The site on this 4Fe-4S dicluster domain-containing protein from Candidatus Methanoliparales poses a problem of fit. Aromatic and aliphatic side chains lie among charged residues and exposed loop backbone, so a binder has to cover the nonpolar surface without stranding polar groups. The structures and outcomes described here are unverified predictions from a model, not measurements.

Target sequence: MTEKFIFCDIDKCTNCRLCMYACSFIKTKKFSVLKSRIKVLDKEHKTFVAIMCNQCENAPCVTYCPSKALTRNEDGIIIVDKEACTGCGWCIIHCPIGAISMDPDERVVGICDMCDGDPECVKVCSMFANALEVIEGRDRYAIKMHEIGLKIAEELL

Starting 63-residue minibinder: PPDILKLAREYIERMKKAKSPREIFDLFMELIKEIAKRLKKSKEAVEMIQLITPEIAKELGLQ

The predicted pose of the binder on its target:
Amino acid sequence: MTEKFIFCDIDKCTNCRLCMYACSFIKTKKFSVLKSRIKVLDKEHKTFVAIMCNQCENAPCVTYCPSKALTRNEDGIIIVDKEACTGCGWCIIHCPIGAISMDPDERVVGICDMCDGDPECVKVCSMFANALEVIEGRDRYAIKMHEIGLKIAEELL
Amino acid sequence: PPDILKLAREYIERMKKAKSPREIFDLFMELIKEIAKRLKKSKEAVEMIQLITPEIAKELGLQ
């Protein structure tokens, strides 16, 4: 199972979209935010957060893929078999964090695979906003995500 | 600023002459690094990046 995760600091993200352009080019050879496996969400033009697959332990996308296009490799990273994928969208609907998207041209899903442990989105973000970082360890990542939840709850109160 | 737009144009022309997708990506990363140096993390830099990046895609036919 993977021990590296990408964390987004909502206090630093600027919605510059660099992470999406870097990801889409490395994965598809296009500079298109629609082909990116990392997505930047915009909350009222004030708060921005990048969402990507966190390689969850109980991945419903893998377990219930009707065409068995989604599997885990030796490192526990979720891999899409483009030839097996039918573009049905089941995994998109049932991802608990909304991290999966459909390629608009190829009818195949895209899922962040950590760029083999060296994510290009983190590299490009470090040149500017530096909002993305690699967290090693599932427990450390969970603590970071809890801190974000507390910040969001504080803003609602 | 005019000097950032000129810089972006120079990098686009180099990207058009690139021999591989890897070379295009390396030039893209280099351009972003240069913009960050000149404008830092300013709101102007965010706006310039958002303006230039789609233009790169359009000029290269990689949208």
């Amino acid at each position: 199972m993977t021990e590296k995760f990408i964390f987004c600091d909502i206090d630093k993200c600027t919605n510059c979209r660099l992470c999406m352009y870097a990801c889409s080019f490395i994965k598809t050879k296009k500079f298109s935010v629609l082909k990116s496996r990392i997505k930047v969400l915009d909350k009222e033009h004030k708060t921005f957060v990048a969402i990507m697959c966190n390689q969850c332990e109980n991945a419903p996308c893998v377990t219930y893929c009707p065409s068995k296009a989604l599997t885990r490799n030796e490192d526990g990273i979720i891999i899409v078999d483009k030839e097996a994928c039918t573009g049905c969208g089941w995994c998109i609907i049932h991802c608990p964090i909304g991290a999966i998207s459909m390629d608009p041209d190829e009818r195949v899903v895209g899922i962040c695979d950590m760029c083999d442990g060296d994510p290009e989105c983190v590299k490009v973000c470090s040149m500017f906003a530096n909002a993305l970082e690699v967290i090693e360890g599932r427990d450390r990542y969970a603590i970071k995500m809890h801190e974000i939840g507390l910040k969001i709850a504080e803003e609602l109160l | 600023p005019p000097d950032i737009l000129k810089l972006a144009r120079e990098y686009i022309e180099r990207m058009k002459k690139a021999k591989s997708p890897r070379e295009i990506f390396d030039l893209f990363m280099e351009l972003i690094k240069e913009i960050a140096k000149r404008l830092k993390k300013s709101k102007e830099a965010v706006e310039m990046i958002q303006l230039i990046t789609p233009e790169i895609a359009k000029e290269l036919g990689l949208q």

The binder began with its second helix against target L18, A22, F25 and M127, among others, and its third running from target F128 to Y21 and F31. Each mutant was made from the best design so far, called the template, and compared with it.

The first mutant examined T53→N in the third helix, where threonine rested on target Y21. Predicted binding was diminished. Asparagine kept that contact, and binder F28 reached target A22, but an amide probably made a poorer partner for the ring than a branched side chain bearing a methyl group.

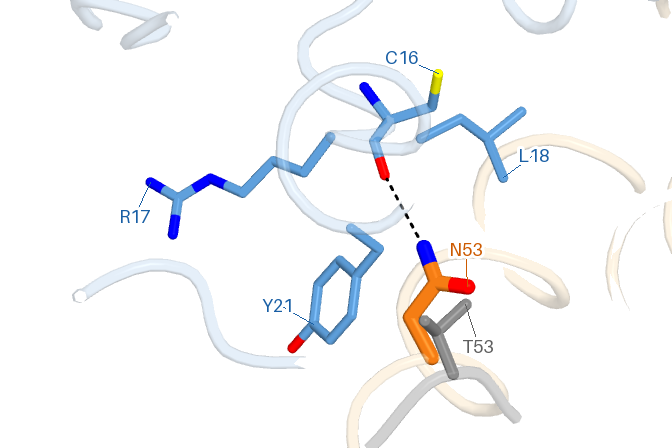
T53→N near target L18 and Y21, with the old side chain gray, the new one orange and target residues blue. These views use one predicted model apiece and draw its polar contacts as dashes; a bond that most other predictions lack is treated as absent in the text.

I24→V shortened a second-helix residue that lay against target F25 and F31. The computed effect was unfavorable. Valine still touched both rings, but with one carbon fewer it presumably filled the space between them less well.

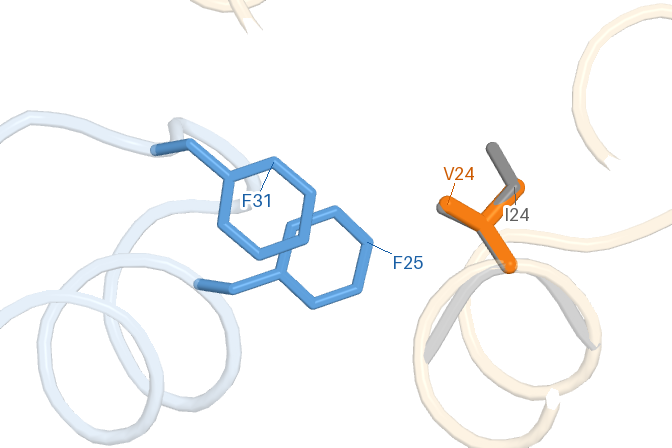
I24→V beside target F25 and F31.

T53→I returned to the threonine on target Y21. Afterward, the binder was predicted to hold on about as tightly as the template did. Isoleucine reached both Y21 and target F31, while binder F28 gained target A22 and binder A57 lost F31. The threonine hydroxyl thus seemed dispensable as long as the side chain stayed branched and offered nonpolar surface.

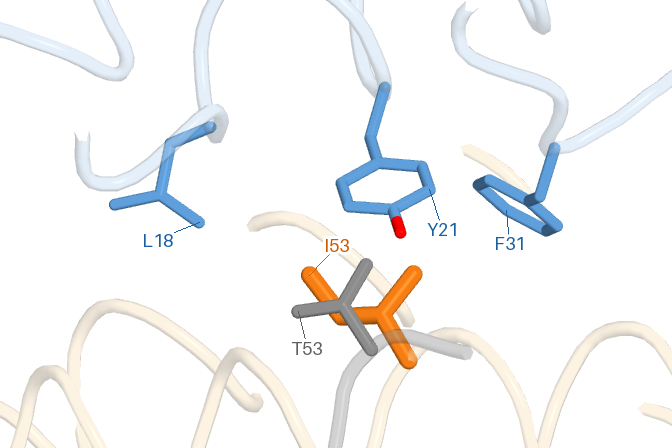
T53→I with target L18, Y21 and F31.

Q63→M altered the binder's last residue, which only grazed target K30, F31 and S32. The model flagged a possible affinity loss. Methionine brushed just K30 and S32. Binder I32 gained target M127 and F128, but I24 and A57 lost target F31, and V46 lost target T14. The cost may have come from this looser packing elsewhere.

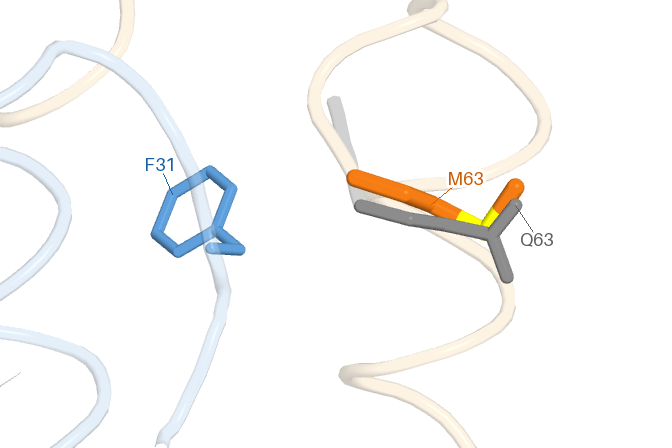
Q63→M near target F31.

I49→H replaced a third-helix residue that sat against target L18 and F128. Once it was made, the modelled interaction was strengthened, and this mutant became the template. Histidine kept both partners, and its flat ring may have fitted between them better. The second helix also engaged more fully, with F28 reaching target A22 and I32 reaching target V124 and M127, although binder L62 stopped packing against target F31.

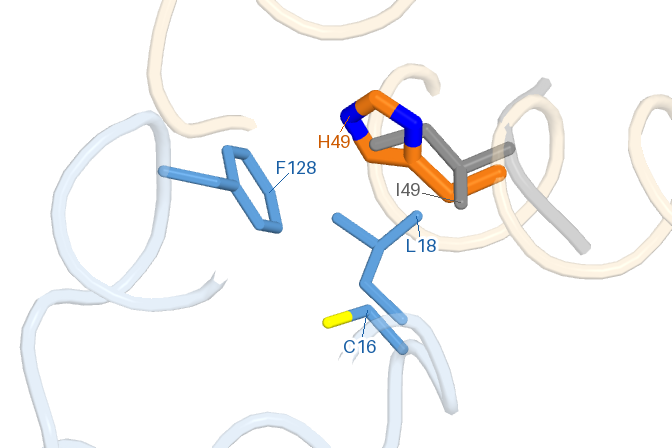
I49→H with target C16, L18 and F128.

Q63→N shortened the terminal glutamine at the fringe of target K30, F31 and S32. Per the model, it probably left recognition of the target intact. Asparagine skimmed K30 and F31, and binder L62 traded its contact with K30 for one with F31. A polar amide of either length appeared adequate here, and the template kept Q63.

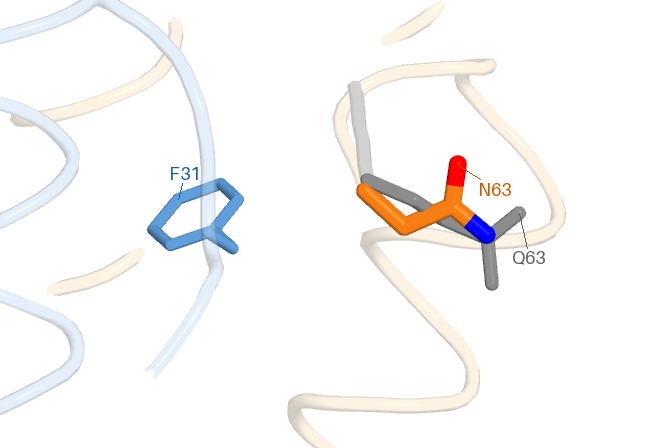
Q63→N near target F31.

The next mutant examined I32→R in the second helix, where isoleucine met target L18, V124 and M127. Computed binding was diminished. Arginine retained only L18, and a new contact between binder F28 and target Y21 did not compensate. A long, charged side chain was probably ill suited to this nonpolar patch.

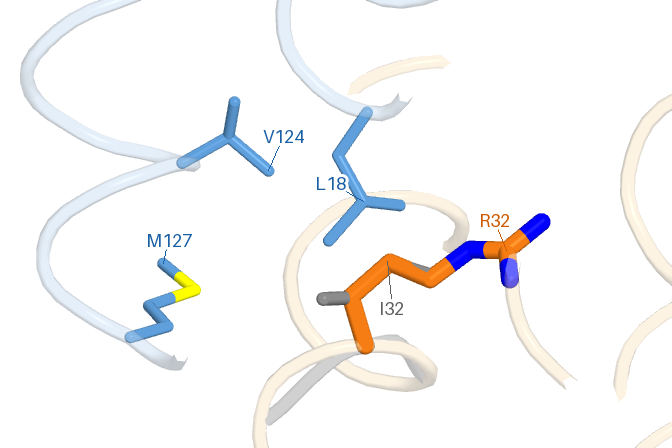
I32→R with target L18, V124 and M127.

A57→L enlarged a third-helix alanine that lay on target F31. The predicted effect was strongly unfavorable. Leucine met target Y21 instead, and the binder shifted. Binder K41 and A45 left target F128 and M29 left target M127, with I32, I35 and A36 moving onto those residues. There was apparently no room for leucine in the original arrangement.

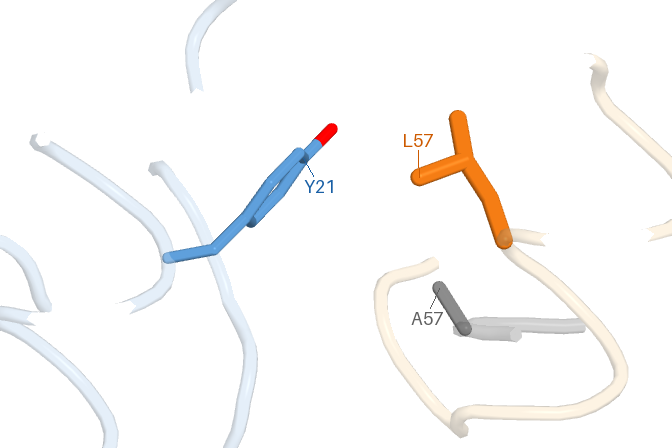
A57→L near target Y21, with the old binder laid onto the new pose.

L62→I changed a tail residue that leaned on target K30 and shared a backbone hydrogen bond with target F31. Afterward, the binder was expected to hold on far more loosely than the template did. Isoleucine touched target Y21 and F31, and binder L60 reached F31, but the hydrogen bond was gone. Binder Q50 also lost target R17, and T53 lost F31. Branching next to the backbone may have disfavored the tail conformation that the bond required.

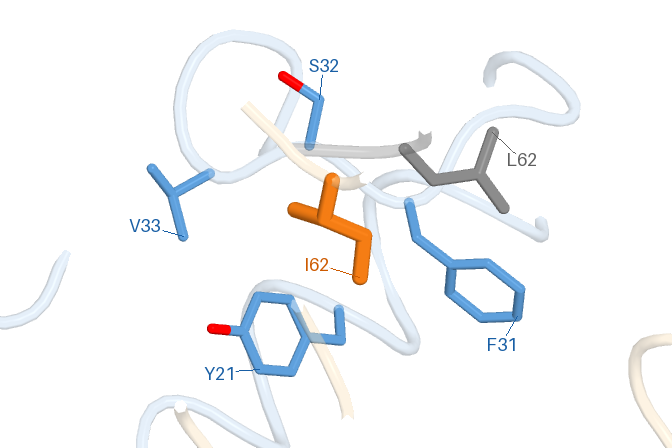
L62→I with target Y21, F31, S32 and V33, the old binder laid onto the new pose.

I32→M revisited the isoleucine against target L18, V124 and M127. The model flagged a possible affinity loss. Methionine kept L18 and V124 but missed M127. Binder A36 gained target F128, while M29, K41 and Q50 lost target M127, F128 and R17, respectively. Taken with the arginine result, this suggested that compact, branched shape mattered here as well as hydrophobicity.

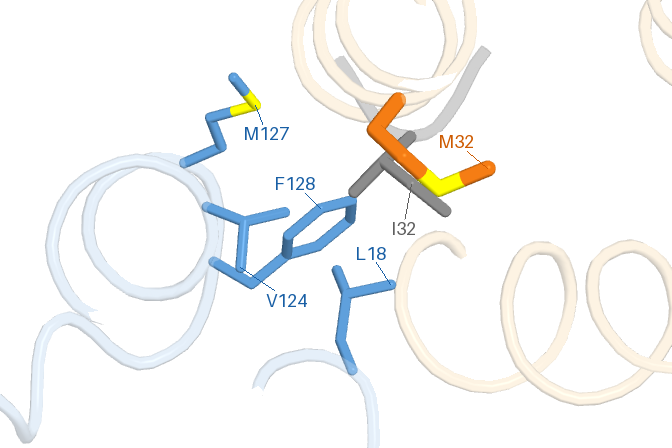
I32→M with target L18, V124, M127 and F128.

V46→T put a hydroxyl in place of a methyl on a third-helix residue that touched target T14, C16 and F128. Once it was made, the modelled interaction was severely undermined. Threonine found no lasting contact, and binder Q50 and L62 lost target R17 and K30, respectively. The two side chains are nearly the same shape, so the likely cause was the cost of burying a polar group.

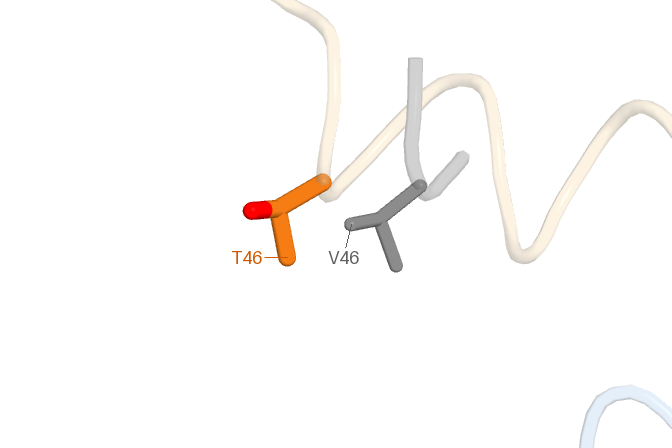
V46→T, with the old binder laid onto the new pose and no target residue close enough to draw.

K40→I changed a lysine in the loop between the second and third helices that only brushed target F128. Per the model, it probably left recognition intact. Isoleucine made no persistent contact with the target, which suggested that the lysine's charge and glancing touch contributed little.

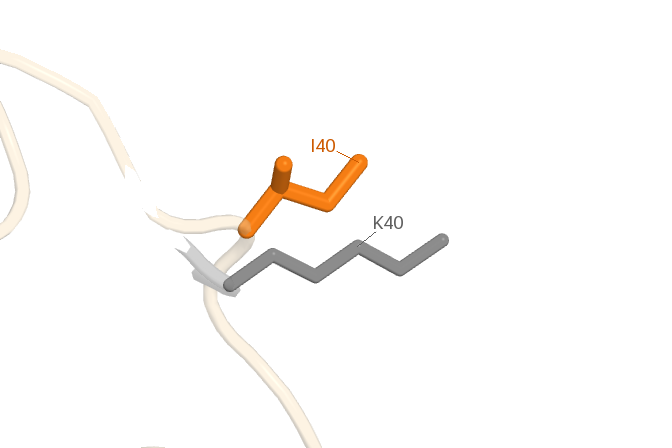
K40→I, with no target residue close enough to draw.

The following mutant examined K40→T at that same lysine on the edge of target F128. Predicted binding was greatly diminished. Threonine also stayed clear of the target, yet binder K41 and A45 gave up F128 to I32 and I35, M29 lost target M127, and F28 gained target Y21. The loop may have rearranged, but the contacts at position 40 did not explain why threonine and isoleucine differed.

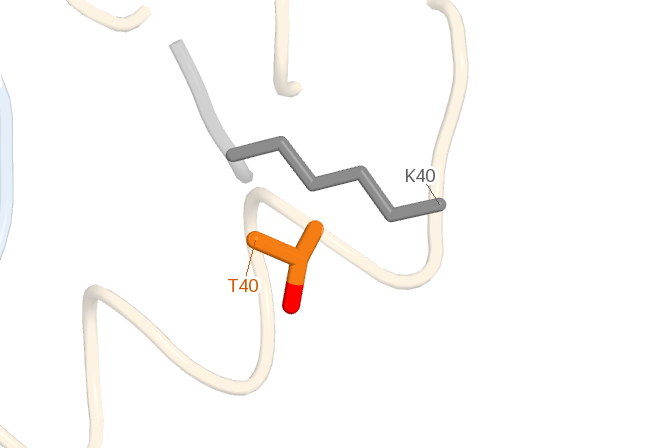
K40→T, with no target residue close enough to draw.

A45→E introduced a charge in the third helix, where alanine sat against target F128. The computed effect was strongly unfavorable. The model could not place the binder with confidence, so no new contacts could be read. Glutamate was plausibly too large and too polar for a spot so near the ring.

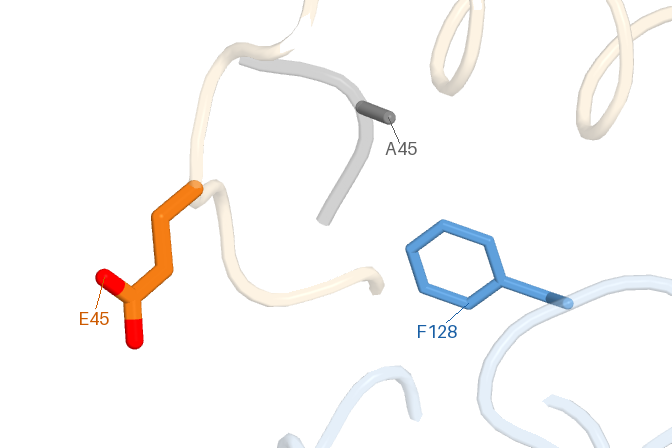
A45→E near target F128, with the mutant laid onto the earlier design's pose.

F28→W enlarged a second-helix aromatic that touched target A22 and F31. Afterward, the binder was predicted to hold on more tightly than the template did, and this mutant took its place. Tryptophan kept both partners and added target L18, Y21 and V124. Binder A36 gained target F128, while I24 lost F31 and I32 lost V124 and target M127. The indole probably filled a central hollow that phenylalanine had only partly occupied, outweighing those losses.

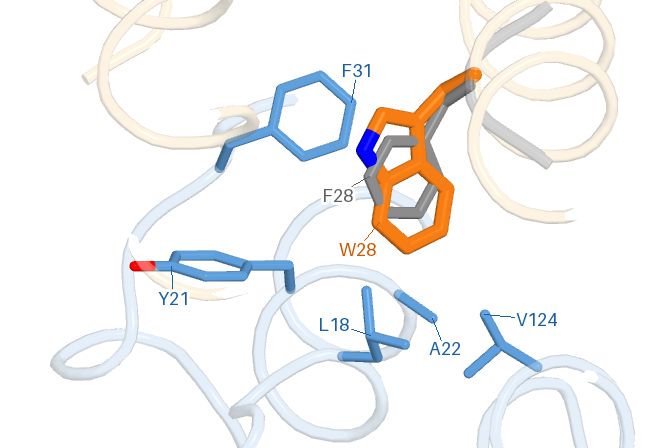
F28→W with target L18, Y21, A22, F31 and V124.

F25→Y added a hydroxyl to the binder's second-helix ring that lay against target A22, F25, I26 and E120. The model flagged it as possibly neutral for affinity. Tyrosine kept those contacts and formed a hydrogen bond to E120, while binder I32 and I56 picked up target M127 and F31, respectively. The bond may only have repaid the cost of taking water from both groups, and the template kept phenylalanine.

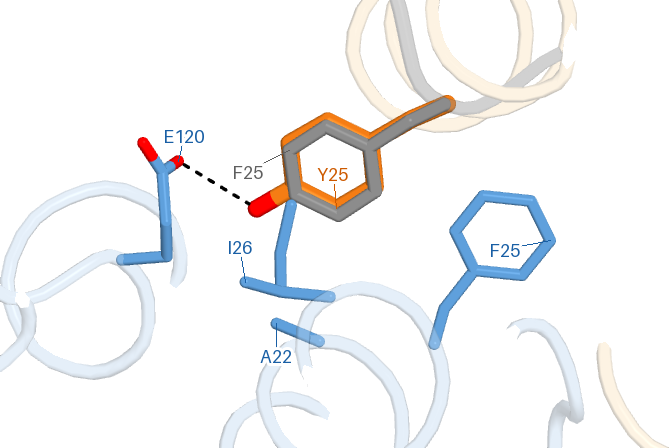
F25→Y with target A22, F25, I26 and E120.

The best design overall carried I49→H and F28→W. Its predicted binding was far better than that of the start, and its interface was modelled with confidence.

Final sequence: PPDILKLAREYIERMKKAKSPREIFDLWMELIKEIAKRLKKSKEAVEMHQLITPEIAKELGLQ

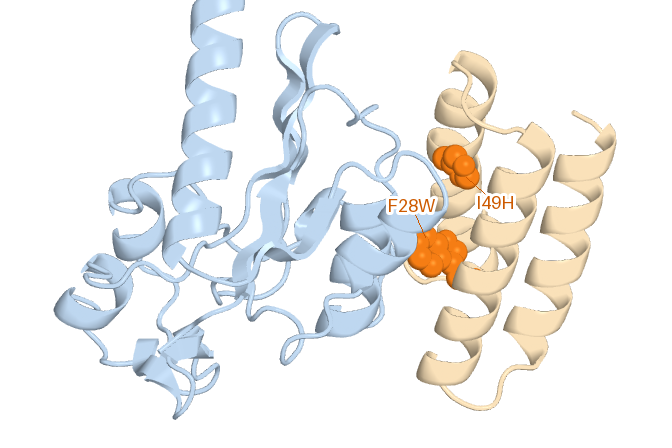
The final complex, with the target pale blue, the binder pale orange and the side chains that differ from the start as orange spheres.

For this target, the predictions favored a large aromatic at binder position 28, spanning target L18, Y21, A22, F31 and V124, and histidine over isoleucine at 49, between target L18 and F128. Around that core they favored isoleucine at 24 and 32, valine at 46, and alanine at 45 and 57. Position 25 accepted phenylalanine or tyrosine, and 53 accepted threonine or isoleucine. Leucine at 62 preserved the backbone hydrogen bond to target F31. Binder Q50 bonded to the backbone of target N15, and P21 and M29 added packing, but these three were never varied.

The predictions argued most strongly against charge at 45, a hydroxyl at 46, bulk at 57, isoleucine at 62 and threonine at 40. Long, flexible side chains at 32, valine at 24, asparagine at 53 and methionine at 63 carried smaller computed penalties.